# Antibody variants against the cellulose/chitin binding protein BQ2027_MB2009

Target, BQ2027_MB2009 from Mycobacterium bovis (residues written without a prefix): ATARATLSVTSTWQTGFIARFTITNSSTAPLTDWKLEFDLPAGESVLHTWNSTVARSGTHYVLSPANWNRIIAPGGSATGGLRGGLTGSYSPPSSCLLNGQYPCT

Starting Fv (H: for heavy and L: for light, each chain numbered sequentially): VH: QVQLVQSGAEVKKPGSSVKVSCKASGGTFSKFDINWVRQAPGQGLEWMGGIIIISGTANYAQKFQGRVTITADKSTSTAYMELSSLRSEDTAVYYCARPDEDRDSYIYTLDVWGQGTTVTVSS VL: QSVLTQPPSASGTPGQRVTISCSGSSSNIGQQQVNWYQQLPGTAPKLLIYDVNKRPSGVPDRFSGSKSGTSASLAISGLQSEDEADYYCAAEDNSLGGLVFGGGIKLTVL

Predicted structure:
């Protein structure tokens, strides 16, 4: 019984991409104040997120909850996404972690 | 601000097709999705599908899969919705709608709406 | 048969607070933001609330939104006659792969 996250691209074009995340709480306790962090390669950036807020430090990004999905009940999920900027080919995020603990799948 | 202007009202016979246009002005056409929503007389809102303009990728509600085609022409800043095999229950007002250019806009936040296009299907 | 369920009507008197409900599921409201639209007769819908509880510029602060579990609510405080309209909730549905609307609720101001 663990928490997990996915972060995957759903669309790309020459100058950008759309990716979506889902955070799933498979445990028996509420998951509170989740964060989803990852690195993007040079040429990629986060321009806009929904169902989350974003902070950037260099090439590192941290997605934090919106004020209404801060708590994910046992067995529940939170879904959101981002629109990214892109130069060159899309490469997936690296070092993707949920709550500093669970690698993204 | 961004405006969406749709083509005029249409009267169609059952079995035919209709193609409604939605022209954008005053903003960036290719930055955001265009969504199509219809409303039959006295009924609620029903999402039909949408298109990511920059990529040309369309997504459709299951109810309309196979009958609806959504396209875009970046050179004229115009999106199109074509509905085929029309039936009387397709009589409705058809709206195009999109997010505003706000950095926080969600792709399904329908902030800017066209004026609507009335399509009447009668024999 | 709307994916999101709203009562067909509600009413209130001027100055009162009215709460309009919207019931969904774990595939939509349970994991996605909720938006609200106001529709006056003969006009296109207008975005009233987005991202559950945010107001676009020009929407008075007497409109507020919230969600809990698989349900969402729109509250209108200080009800005014101009608030008489149809109100729709909307959310993305992960199972259907698109946007879904409530059936709409007609608010009458008595």

All structures and binding outcomes here are computer predictions, not measurements.

## The light chain at N51, W68 and T79

The first variant is L:Q32N/L:V52W. L:Q32, in CDR-L1, hydrogen-bonds to the target's N51 and rests against T79, while L:V52, in CDR-L2, lies against W68. The pair is computed to be unfavorable, so the start remains the running best. L:N32 bonds to N51 and T79, and L:W52 covers N67 and W68, but L:Q33 and L:D51 lose their hold on W68. The bulky tryptophan may crowd these neighbors, though this variant cannot separate the swaps.

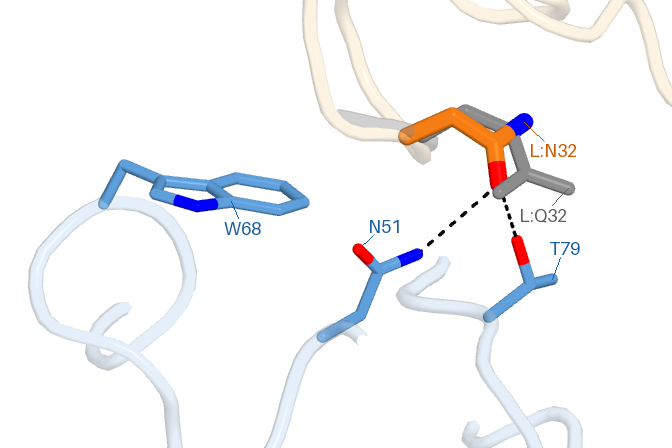
L:Q32N with the old side chain in gray, the new one in orange, and target residues N51, W68 and T79 in blue. These views use one predicted model apiece and draw its polar contacts as dashes; the text counts only contacts that most of the models share.

L:Q32H replaces the same glutamine beside N51 and T79 with a ring. This is probably a weaker binder in the prediction, and it is set aside. Histidine stays against T79 but makes no hydrogen bond to N51. A rigid ring may suit this spot less well than an amide.

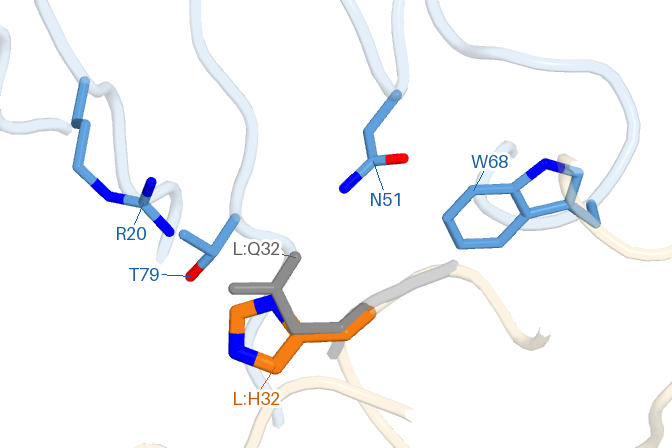
L:Q32H among target residues R20, N51, W68 and T79.

## R83 and the strand at T79

H:D33Y changes the CDR-H1 aspartate that forms a salt bridge with R83. The swap is computed to be strongly unfavorable and is dropped. The antibody can no longer be placed reliably on the target, plausibly because a large, neutral tyrosine cannot replace the charge pairing.

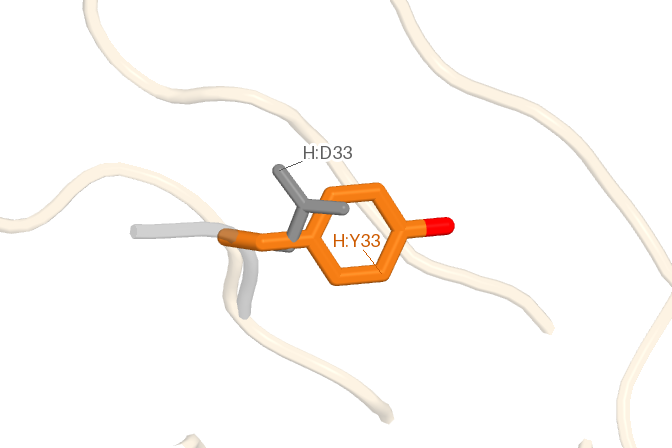
H:D33Y, with the old binder overlaid on the new pose and no target residue near enough to draw.

L:Q31G/L:V52I alters both CDR-L1 and the valine against W68. L:Q31 lies along S77 and A78 and hydrogen-bonds to T79 through both backbone and side chain. A much weaker binder is expected, and the start stays. No dependable pose emerges. Glycine may loosen the backbone that pairs with T79, or isoleucine may fit poorly against W68.

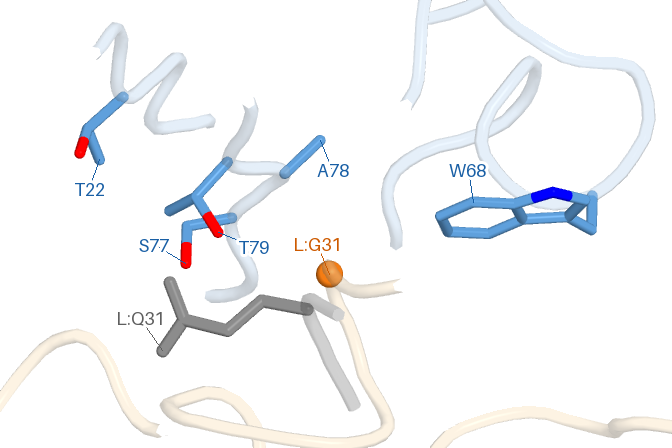
L:Q31G with target residues T22, W68, S77, A78 and T79.

## CDR-H3 and the edge at N67

H:D104F replaces a CDR-H3 aspartate that only grazes H48 and T49. It is computed to be favorable and joins the running best. The phenylalanine has no consistent partner on the target, so contacts do not explain the gain. Removing a poorly paired charge near the interface is one possible reason.

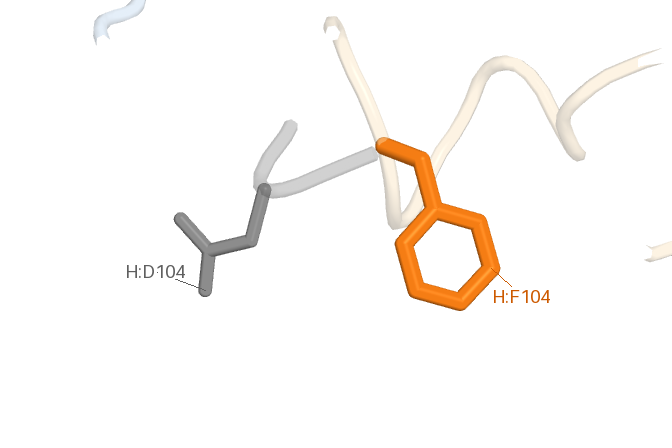
H:D104F, with the old binder superimposed on the new pose and no target residue within drawing range.

L:N53D puts a charge on a CDR-L2 residue that just brushes N67. Predicted binding is essentially unchanged, and the swap is not kept. L:D53 hydrogen-bonds to N67, and H:E101 gains a salt bridge with R83. These polar contacts may only repay the cost of shedding water.

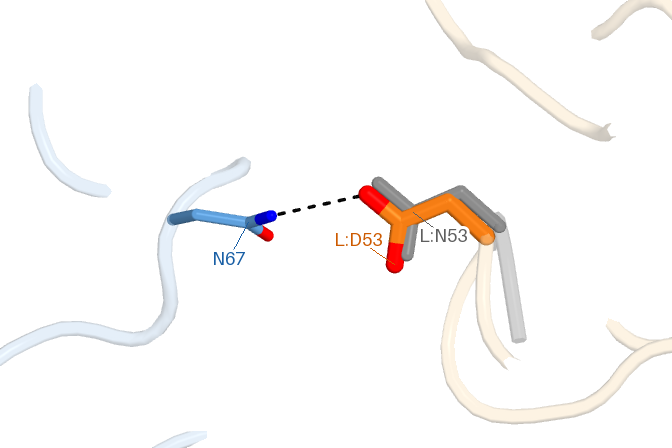
L:N53D beside the target's N67.

## CDR-L1 and the patch at W13

L:Q32N now comes alone, shortening the amide that meets N51 and T79. It is computed to be neutral, leaving the running best as it is. Asparagine bonds to both residues, while L:Q31 trades its side-chain bond to T79 for a backbone one and leaves A78. The changes appear to cancel. This hints that L:V52W caused the first variant's loss, although the background now includes H:F104.

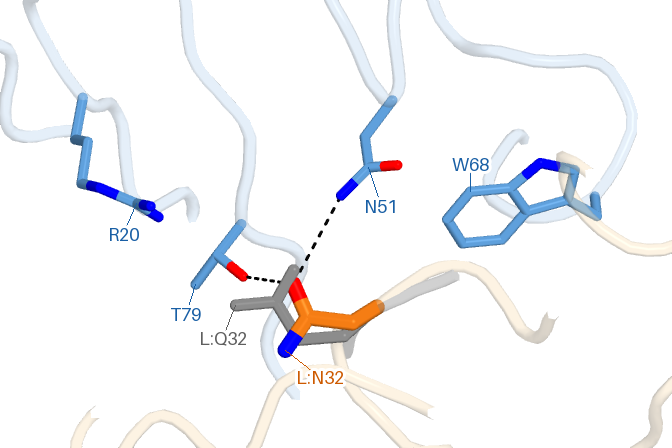
L:Q32N with target residues R20, N51, W68 and T79.

L:Q31A/L:Q32N repeats that shortening and also trims the glutamine lying along S77, A78 and T79. The variant is expected to bind about as well as the running best and is not adopted. L:A31 keeps the backbone-to-backbone bond with T79, while L:N32 only skims N51, W68 and T79. L:31 therefore seems to contribute mainly through its backbone.

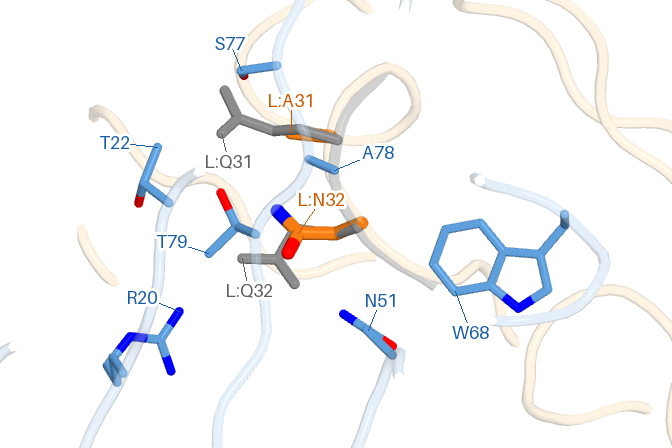
L:Q31A/L:Q32N with nearby target residues, including N51, S77, A78 and T79.

H:I54P/L:Q31S changes the same light-chain glutamine along with a CDR-H2 isoleucine that rests on W13. The result is expected to be a stronger binder, and both swaps carry forward. H:P54 still sits on W13. L:S31 touches S77 and preserves the backbone pairing with T79, although L:N94 loses its bond to T79. Proline may steady its loop, or serine may fit the strand more easily, but neither is tested alone here.

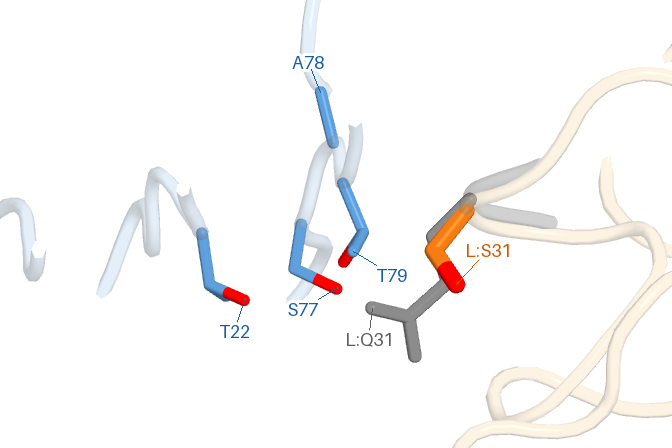
L:Q31S beside target residues T22, S77, A78 and T79.

L:Q32N/L:N53D combines swaps that were each neutral earlier. In the running best, L:Q32 bonds to N51 and leans on T79, and L:N53 now bonds to N67. Together they are computed to be favorable, and both enter the running best. L:N32 directs its hydrogen bond to T79, L:D53 holds N67, and L:N94 settles against T79. The gain may reflect a closer fit around T79, arising from the pairing or from the new neighbor L:S31.

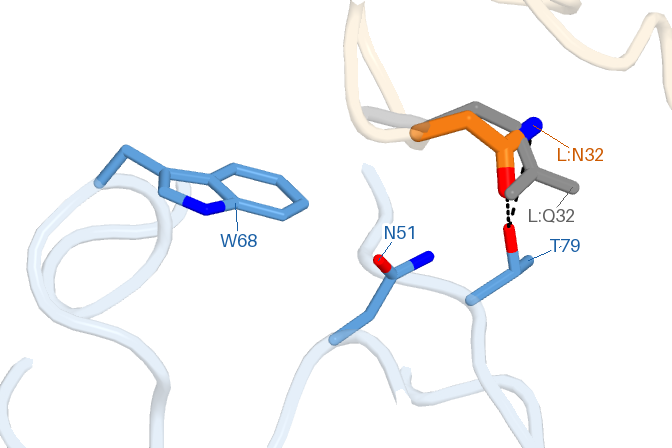
L:Q32N with target residues N51, W68 and T79.

## CDR-H2 and CDR-L2

H:P54I/L:D51L restores isoleucine against W13 and replaces the CDR-L2 aspartate that hydrogen-bonds to W68. The combination is computed to be highly unfavorable and is discarded. H:I54 still meets W13, but L:L51 makes only glancing contact with W50, N51 and W68. Despite new contacts at T49 and S77, H:I52 leaves I18, H:S55 leaves W13, and L:D53 loses N67. Leucine's inability to accept a hydrogen bond is a likely cause, and losing the proline may add to it.

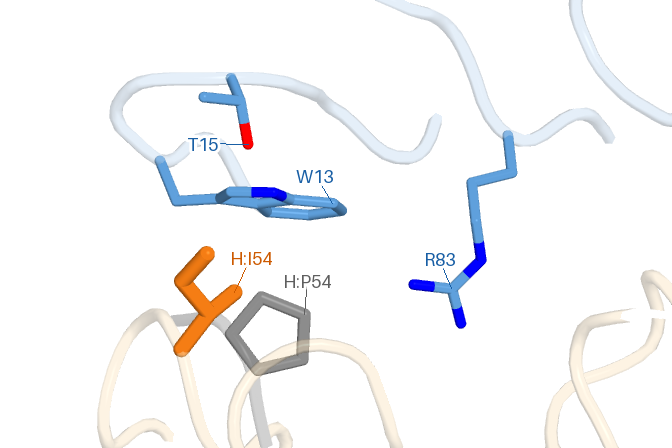
H:P54I with target residues W13, T15 and R83.

H:T57K/H:D102S changes a CDR-H2 threonine that scarcely reaches S11 and a CDR-H3 aspartate with no stable target contact. Computed binding stays about level, so neither swap is retained. H:K57 bonds to the backbone of T10, H:S102 remains unengaged, and H:F104 picks up H48 and R83. The added contacts bring no clear benefit, perhaps because fixing a flexible lysine has its own cost.

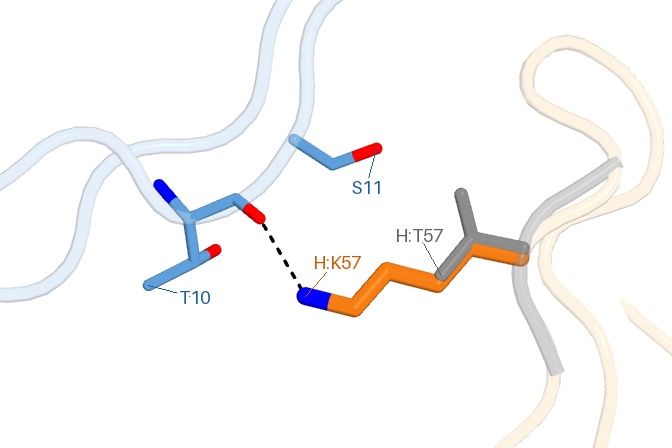
H:T57K beside target residues T10 and S11.

## Around W50 and W68

L:D51F/L:V52W puts aromatic rings in place of the aspartate that bonds to W68 and the valine that lies against it. This variant is expected to be a far weaker binder, and the running best stands. Its pose is too uncertain to assign contacts. The rings probably overfill the space beside W68 while removing a hydrogen-bond acceptor, in line with earlier variants at both positions.

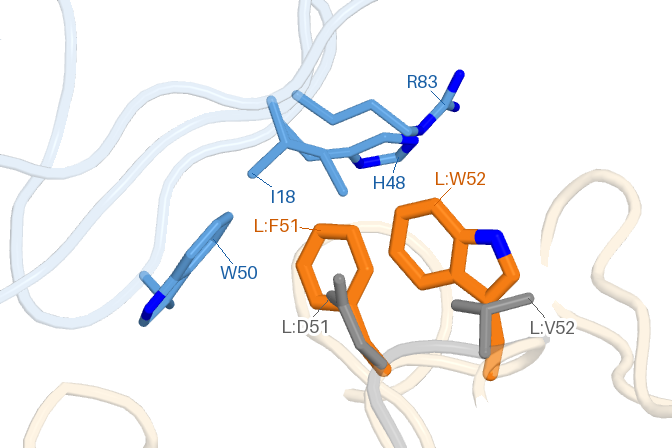
L:D51F/L:V52W, with the old binder overlaid on the new pose and target residues I18, H48, W50 and R83 drawn.

H:Y106D/L:Q33G replaces the CDR-H3 tyrosine resting on W50 and the CDR-L1 glutamine that bonds to N51 and nestles against N51 and W68. The swaps are computed to be unfavorable and are left out. H:D106 hardly reaches H48 and W50, L:G33 only brushes N51 and W68, and L:D51 loses its bond to W68. Reduced cover over the target's tryptophans likely explains the loss, though each swap's share is unknown.

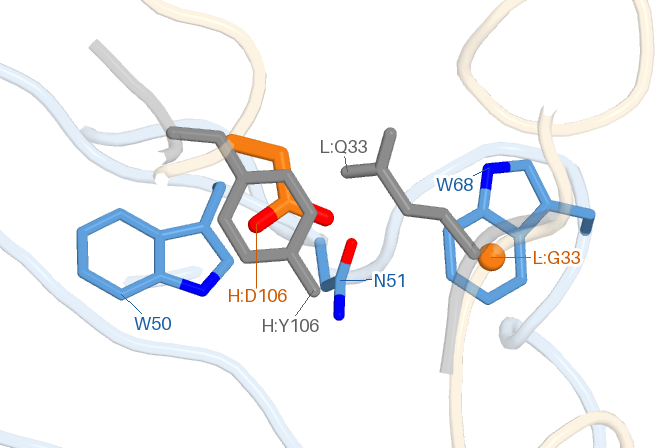
H:Y106D/L:Q33G with target residues W50, N51 and W68.

## The whole interface

The best design overall carries H:I54P/H:D104F/L:Q31S/L:Q32N/L:N53D and is expected to be a much stronger binder than the start.

Its sequences: VH: QVQLVQSGAEVKKPGSSVKVSCKASGGTFSKFDINWVRQAPGQGLEWMGGIIIPSGTANYAQKFQGRVTITADKSTSTAYMELSSLRSEDTAVYYCARPDEDRFSYIYTLDVWGQGTTVTVSS VL: QSVLTQPPSASGTPGQRVTISCSGSSSNIGSNQVNWYQQLPGTAPKLLIYDVDKRPSGVPDRFSGSKSGTSASLAISGLQSEDEADYYCAAEDNSLGGLVFGGGIKLTVL

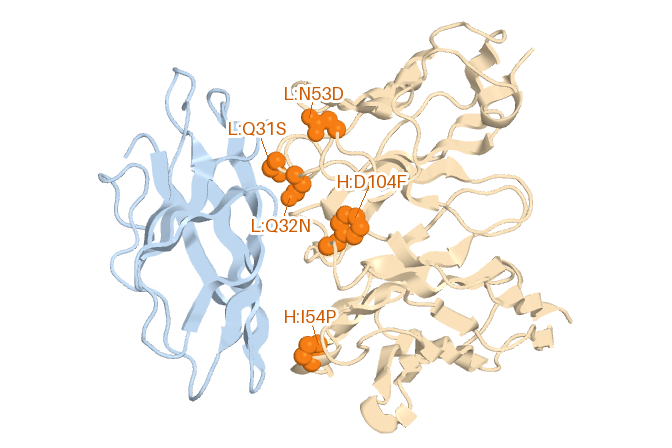
The final complex, with the target in pale blue, the binder in pale orange, and side chains that differ from the start as orange spheres.

The predictions favor a binder that covers the target's tryptophans and pairs with the polar groups around them. In the heavy chain, H:P54 and H:S55 sit on W13, aliphatic H:I52 on I18, and aromatic H:Y106 on W50. W68 is best served by an acceptor at L:D51, a compact side chain at L:V52 and an amide at L:Q33, with framework L:K67 alongside. The acids H:D33 and L:E92 pair with R83 and R20, though only the former is varied.

Along T79, the predictions favor backbone pairing from L:31, where serine or alanine suffices, and short amides at L:32 and L:94. Aspartate at L:53 suits N67 in combination with L:N32. Phenylalanine is preferred to aspartate at H:104, without a clear contact to explain it.

The swaps to avoid are tyrosine at H:33 and probably histidine at L:32. On the evidence of paired swaps only, the predictions also disfavor hydrophobic residues at L:51, larger ones at L:52, glycine at L:31 or L:33, and aspartate at H:106.